# Nanobody design review: 5-formyltetrahydrofolate cyclo-ligase

The target, 5-formyltetrahydrofolate cyclo-ligase from a Bacteroidales bacterium: MDNLKIKELKDKKTARKYIKQLINNINPDSREKKASQVWDRVSLHPRFRNAKVVMTYWSFGDELPSHDFVLNWSFQKIILLPRIDGDNIVPVRFMGMEYMSIANKYGIIEPVGDPWQDYDKIDLVLVPALAYDHNGHRLGRGKGYYDRFLKKLNAYTIGIAFEEQILDYIPYDDNDVKIDEVIFYQPLRYIFISISL

The starting binder, a 120-residue nanobody: QVKLQQSGGGLVQPGGSLRLSCAASESILSRSNTGWYRQAPGNQRELVATIDSNGFALYADSVKGRFTISRDNAKNTVYLQMNNLEPGDTAVYYCNLVDYIDYEDPDNYWGQGTQVTVSS

A model of the two together, with the target as the first chain:
């Protein structure tokens, strides 16, 4: 098993195929409940509590659901969402559901509005990915959008994931940007089982 | 390996209504973006409506207010309710399910197509 996992993760293409299997095994009926547990941890995090301007994401496909989090906090914080602009992403303030549209080649819903110009005012970036490892490496979808974006910032970065998206190892190279922290939720059932035995 | 089975469609007079259905072979709608596209003869396939994994829907301007996309995760089925149909809506309608795990090698599934014909 361990040799096969190490061999399967030797490059990013192989890692994406592997993580797809793990993500497909997440019970679809529990995704929103699992996501809310992750977002509860984010909401209590000092970097989030103290932040005025937060860049996060508008979840699509198999991403950890973020829509309720964006909606709930947009009344209290400036929430920025990514929009694809050529080979890059730009932050755009979430202004409500009426200001969301499809304008990219992937059919992904994006915020409408002027790009946010004040990058130095972004306090925190909540980063989506397919997977993370314990060293802050992250597996994206293959276009390097966040790697190029994060190089423009000094903001604190937190990866957002289901526990199934945490891998022992993610292939990386010199162009990849590490994140500062990963938040996922691991139920206390392992600690409870150990105590009960 | 996801299969999309379409049903509905047919011939209708202008002003009429149709409901298209698209059933997925697996329980994946809550993790996937789905949509309806249409193609008239000699034209490129065009987007009609999408619904994301969280249930948020968007529409092409040409159908907004007349068409409604919806889904039933328990039945693994996406619907397109088409009201006040016009001759310009005549096309083959395709449902689509897409997953961009890898932008260079996406999982992209299409239904077999359903003919809609609007004529007096």
């Amino acid at each position: 098993m361990d040799n096969l996992k190490i061999k399967e993760l030797k490059d990013k293409k192989t890692a994406r195929k592997y993580i797809k299997q793990l993500i497909n095994n997440i019970n679809p009926d529990s995704r929103e409940k699992k996501a809310s547990q992750v977002w509860d941890r984010v909401s209590l995090h000092p970097r989030f509590r103290n932040a005025k301007v937060v860049m996060t994401y508008w979840s699509f496909g198999d991403e950890l659901p973020s829509h309720d989090f964006v909606l709930n906090w947009s009344f209290q914080k400036i929430i920025l969402l990514p929009r694809i602009d050529g080979d890059n992403i730009v932050p755009v303030r979430f202004m409500g559901m009426e200001y969301m549209s499809i304008a990219n080649k992937y059919g992904i819903i994006e915020p409408v509005g002027d790009p946010w110009q004040d990058y130095d005012k972004i306090d925190l970036v909540l980063v989506p990915a397919l997977a993370y490892d314990h060293n802050g490496h992250r597996l994206g979808r293959g276009k390097g959008y966040y790697d190029r974006f994060l190089k423009k910032l000094n903001a604190y970065t937190i990866g957002i994931a289901f526990e199934e998206q945490i891998l022992d190892y993610i292939p990386y190279d010199d162009n990849d940007v590490k994140i500062d922290e990963v938040i996922f939720y691991q139920p206390l059932r392992y600690i409870f089982i150990s105590i009960s035995l | 390996q996801v299969k999309l089975q379409q049903s509905g469609g047919g011939l209708v007079q202008p002003g009429g209504s149709l409901r298209l259905s698209c059933a997925a072979s697996e329980s994946i709608l809550s993790r996937s973006n789905t949509g309806w596209y249409r193609q008239a003869p000699g034209n490129q396939r065009e987007l009609v409506a999408t619904i994301d994994s969280n249930g948020f829907a968007l529409y092409a301007d040409s159908v907004k207010g007349r068409f409604t996309i919806s889904r039933d995760n328990a039945k693994n089925t996406v619907y397109l309710q088409m009201n006040n149909l016009e001759p310009g809506d005549t096309a083959v309608y395709y449902c689509n399910l897409v997953d961009y795990i890898d932008y260079e090698d996406p999982d992209n599934y299409w239904g077999q197509g359903t003919q809609v014909t609007v004529s007096s």

Numbering runs sequentially along each chain and follows no antibody scheme. All structures and binding outcomes are computed, and none has been tested experimentally.

The site has three parts. The binder's CDR1 sits by a target loop running from W58 to D62. CDR2 touches that loop and a largely nonpolar patch around target H67, M97, I102 and I109. CDR3 lies among basic target residues (K13, R16, K20, R141, K143) and the rings of target Y106 and Y145.

## The target's G61 loop and its surroundings

Step 1 is R31Y/D107Y, and the variant is predicted to bind less tightly than the starting design. Binder R31 originally rests against target D62, while binder D107 forms a salt bridge with target K20. Tyrosines remove both complementary charges, a plausible cost, though the variant cannot be placed reliably enough to show new contacts.

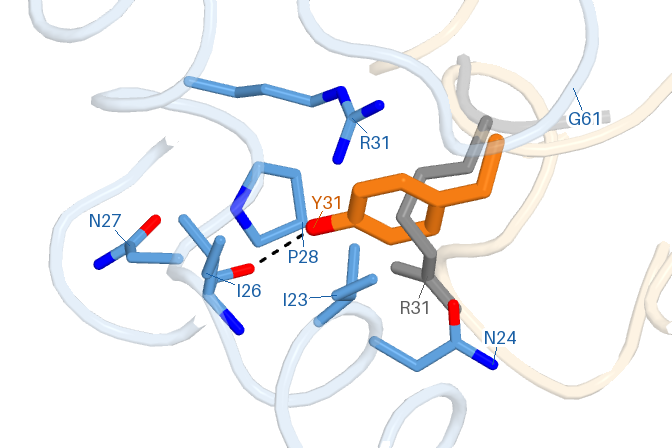
R31Y near target N24, P28, R31 and G61, with the old side chain gray, the new one orange and target residues blue. Dashes in these pictures mark polar contacts in a single prediction; the discussion ignores those that don't recur across predictions.

In step 2, as a result of S32V/N54A, predicted affinity increases. Binder S32 has no stable contact, whereas valine grazes target G61. Alanine at 54 gives up a hydrogen bond to target S59 and only brushes target E32 and H67, but binder N33 gains a hydrogen bond to the target's G61 backbone. Better seating of CDR1 may outweigh the loss. Both replacements are carried forward.

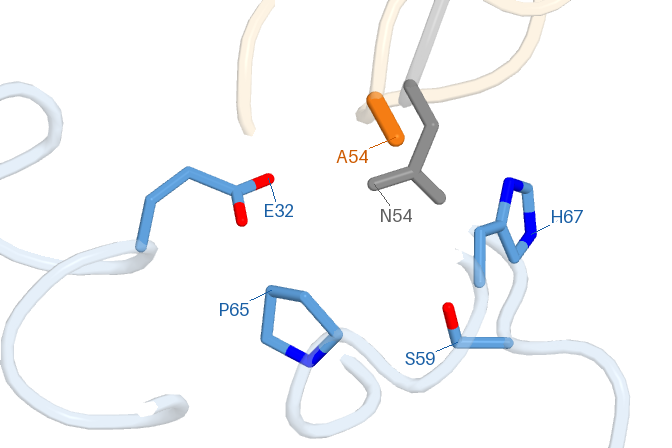
N54A beside target E32, S59, P65 and H67.

Step 3 makes D99G/Y103E, and in silico, affinity declines relative to the best design so far. Glycine loses binder D99's salt bridge to target K20. Binder Y103 nestles among target Y106, I108, R141, K143 and Y145 and pairs backbones with that arginine; glutamate instead makes a backbone hydrogen bond to target K20 in a shifted pose. A new salt bridge from binder E104 to target R16 apparently does not compensate.

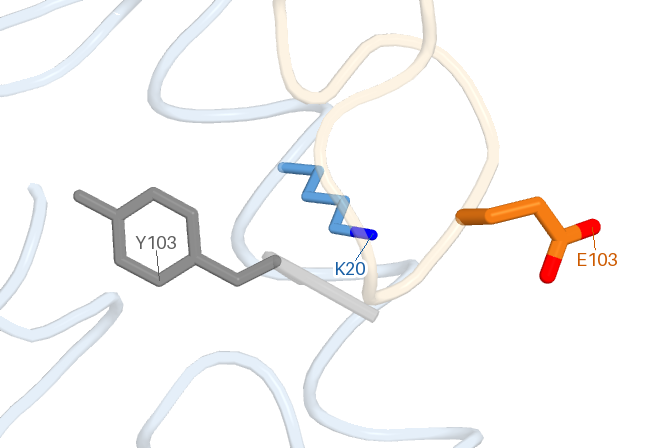
Y103E with target K20, the old binder laid onto the new pose.

In step 4, there is reason to expect that N33Q/D52N makes binding weaker. The longer glutamine loses the hydrogen bond to target G61 and only skims target Y106 and G107. Binder position 52 trades light contacts for a hydrogen bond to the target's G107 backbone. The pose moves and binder L47 and T50 leave target I102, suggesting a poorer overall fit.

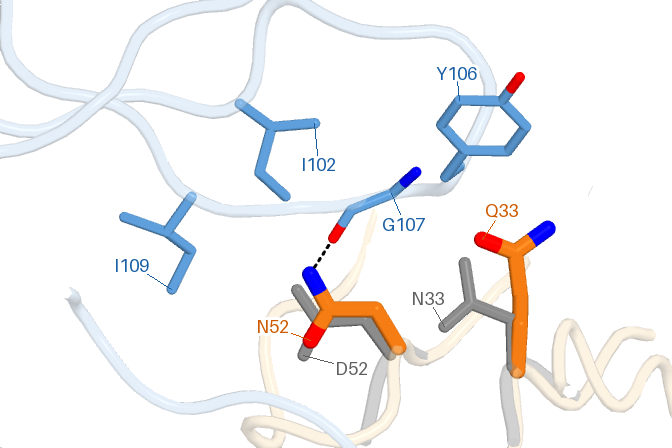
D52N and N33Q near target I102, Y106, G107 and I109, the old binder laid onto the new pose.

## The nonpolar patch and the CDR3 surface

Step 5 is L58N/D102G, and the modelled complex is far less tight than that of the best design so far. Binder L58 covers target S101, I102 and I109, and binder D102 forms salt bridges with target K13 and R16. The variant has no dependable pose. Losing either the nonpolar cover or the charge pairing could be responsible.

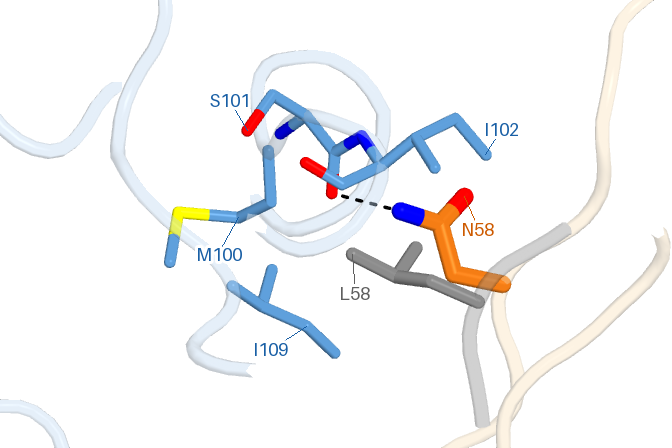
L58N beside target M100, S101, I102 and I109.

With Y100F in step 6, predicted affinity holds. Removing the hydroxyl ends a hydrogen bond to the target's Y106 backbone, but the ring still lies against that residue and also meets target F60. The backbone hydrogen bond to target R141 survives. The hydroxyl thus looks dispensable, although the design keeps tyrosine.

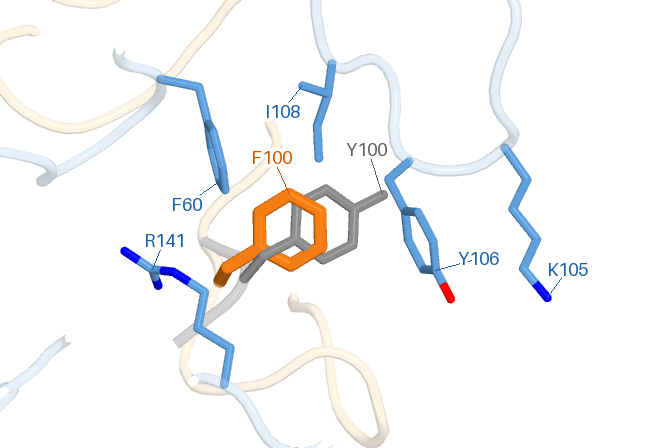
Y100F among target F60, Y106, I108 and R141.

## CDR1 and CDR3 on either side of target K20

Step 7 makes N33D/P106A, and computed affinity improves over the best design so far. Aspartate keeps asparagine's hydrogen bond to the target's G61 backbone, and binder position 106 has no lasting contact before or after. Elsewhere, binder Y100 gains a backbone hydrogen bond to target K20 while losing its packing with target Y106, and binder I101 settles against target R16 and K17. Removing proline may let CDR3 adjust, or the added acid may suit this basic site. Both replacements are carried forward.

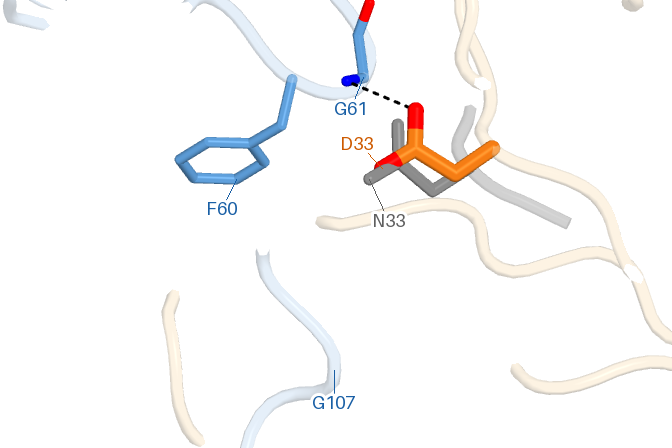
N33D beside target F60, G61 and G107.

In step 8, S30G/Y100F is expected to make binding neither stronger nor weaker. Binder position 30 touches the target only lightly either way. Phenylalanine again gives up the hydroxyl's hydrogen bond, here lying against target F60, Y106 and R141. Binder E104 gains a salt bridge to target K13 as other CDR3 packing is lost, so the changes seem to cancel. Neither replacement is kept.

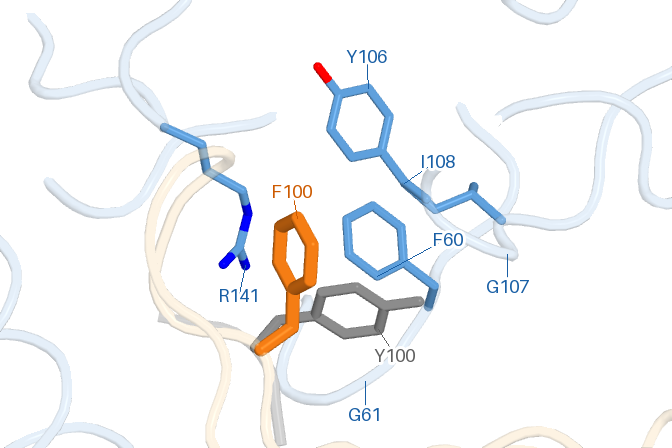
Y100F with target F60, G61, Y106, I108 and R141.

Step 9 is S27I/V32L, and the variant is predicted to bind far less tightly than the best design so far. Isoleucine loses serine's slight contact with target P28, while leucine grazes target G61 as valine does. Nearby, binder R31 leaves target D62 for target N24 and R31, and binder S53 loses its packing with target G61. The larger side chains may displace CDR1, but their own contacts do not explain so large a drop.

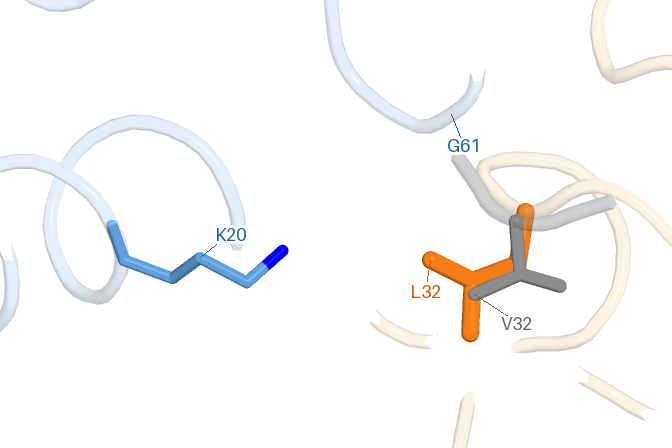
V32L near target K20 and G61.

In step 10, as a result of D33S/D105E, predicted affinity decreases sharply. Binder D33 supplies a hydrogen bond to target G61, and binder D105 forms a salt bridge with target K13. No trustworthy pose emerges for the variant. Since glutamate preserves the charge at 105, the shorter, neutral serine is the likelier cause, though the pair leaves this open.

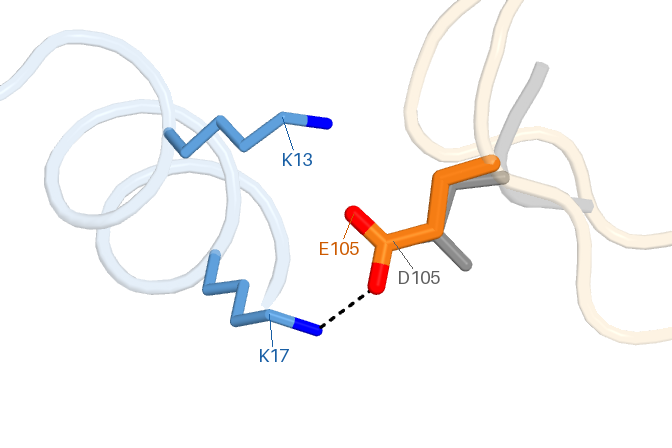
D105E beside target K13 and K17.

## Target H67, F60 and G61

Step 11 makes D52T alone, and in silico, affinity improves over the best design so far. Aspartate hydrogen-bonds to target H67 and touches target I109. Threonine instead rests against that histidine, and binder F56 now does too. A small neutral side chain probably suits the edge of this nonpolar patch better than a carboxylate, which is costly to strip of water. T52 is carried forward.

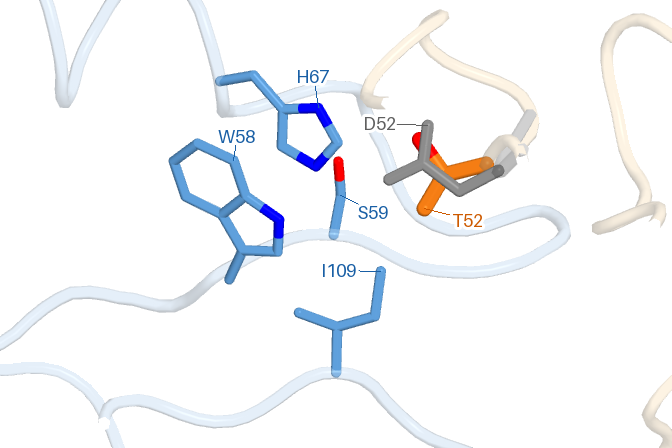
D52T among target W58, S59, H67 and I109.

In step 12, there is reason to expect that D33M/T52N makes binding much weaker. Binder D33 now lies against target F60 as well as bonding to target G61, and methionine is poorly suited to that hydrogen bond. Asparagine puts a more polar group where threonine meets target H67. The variant finds no convincing placement, and either change may contribute.

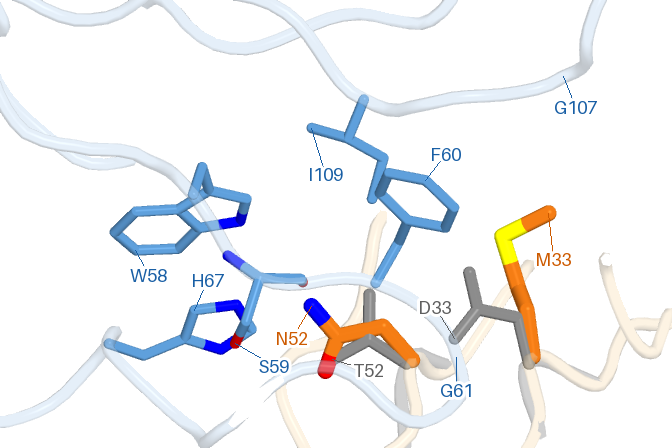
T52N and D33M near target F60, G61, H67 and I109, the variant laid onto the earlier design's pose.

Step 13 is V32Y/T50I, and the modelled complex is much less tight than that of the best design so far. The original contacts are slight: binder V32 with target G61, and binder T50 with target I102 and I109. Both replacements add bulk, so crowding is possible, but the variant's pose is too uncertain to confirm it.

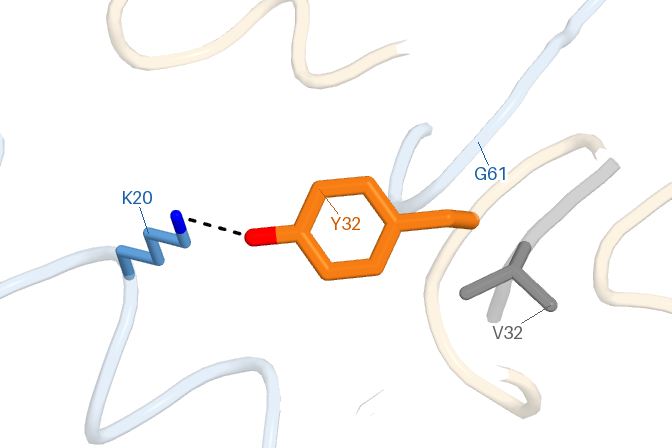
V32Y near target K20 and G61.

With D33V in step 14, predicted affinity falls steeply, and no reliable pose remains. Valine is close to aspartate in size, but its branched, nonpolar side chain cannot hydrogen-bond to the target's G61 backbone. This single replacement isolates position 33 and suggests that a polar group there helps anchor the binder.

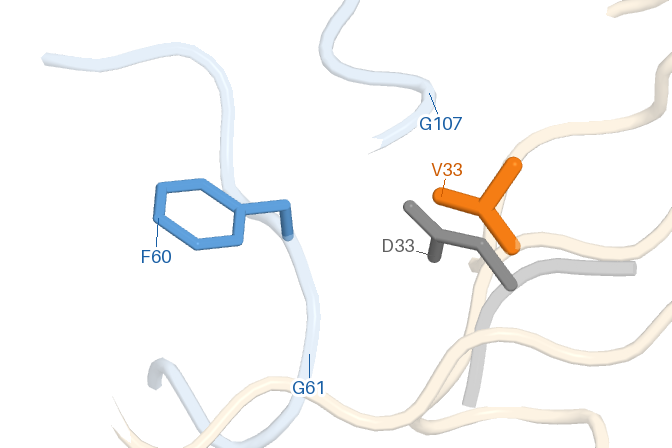
D33V beside target F60, G61 and G107.

## The aromatic contacts of CDR2 and CDR3

Step 15 makes S27K/F56L, and computed affinity declines relative to the best design so far. Lysine firms up serine's light contact with target P28 and adds a salt bridge to target D29. Leucine retains target W58 and H67 but loses the ring's reach to target M97, M100 and I109. The lost nonpolar packing probably outweighs a salt bridge at the rim.

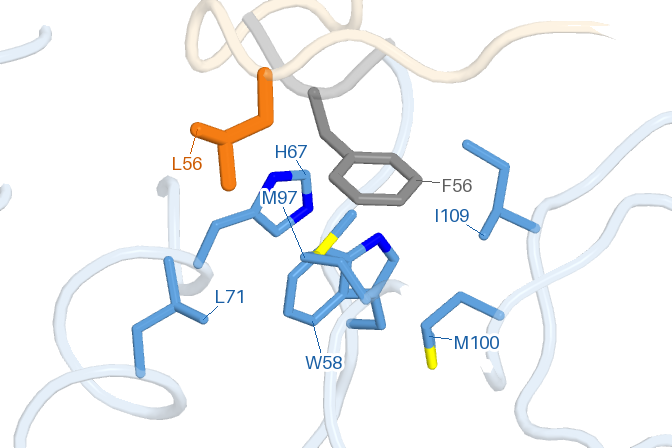
F56L among target W58, H67, M97, M100 and I109.

In step 16, D33F/Y100V is expected to make binding far weaker. Binder D33 and Y100 both lie against target F60, and they hydrogen-bond to the backbones of target G61 and Y106, respectively. Neither new side chain can make those bonds, and the variant cannot be placed with confidence. Given step 14, losing D33 may be enough, so valine's effect at 100 is unknown.

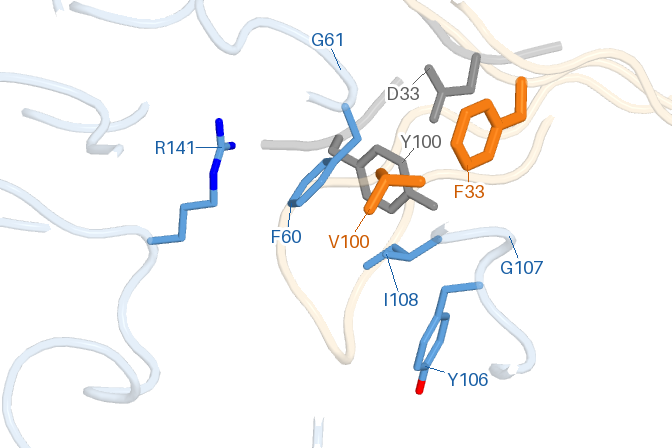
Y100V and D33F near target F60, G61, Y106 and R141.

## The whole interface

The best design overall comes from step 11 and carries S32V/N33D/D52T/N54A/P106A. It is predicted to bind far better than the starting design, with moderate confidence in the modelled interface.

Its sequence: QVKLQQSGGGLVQPGGSLRLSCAASESILSRVDTGWYRQAPGNQRELVATITSAGFALYADSVKGRFTISRDNAKNTVYLQMNNLEPGDTAVYYCNLVDYIDYEDADNYWGQGTQVTVSS

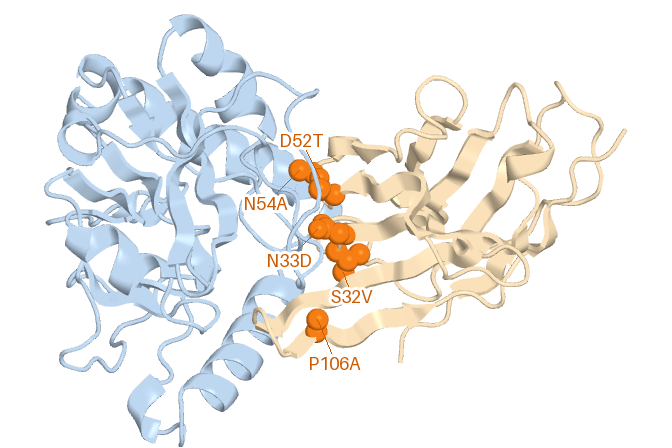
The final complex, with the target pale blue, the binder pale orange and side chains that differ from the start as orange spheres.

The predictions favor a short hydrogen-bond acceptor at binder position 33, facing the target's G61 backbone. Aspartate appears in the best design and asparagine makes the same contact. Valine alone is very costly, and pairs containing glutamine, serine, methionine or phenylalanine there all fare worse.

In CDR2, they favor threonine over aspartate at 52, beside target H67. Paired replacements suggest, less firmly, a small residue at 54, an aromatic ring at 56 and leucine at 58 to cover the nonpolar patch.

In CDR3, the favored design seats Y103 among the target's aromatic and basic side chains and has a ring at 100, where tyrosine and phenylalanine perform alike. Its acids face basic target residues: binder D99, D102 and E104 meet target K20, R16 and K143, respectively.

The predictions argue against stripping these rings and acids, or adding bulk at binder positions 27, 32 and 50 merely because their contacts look sparse, although these cautions rest on paired replacements.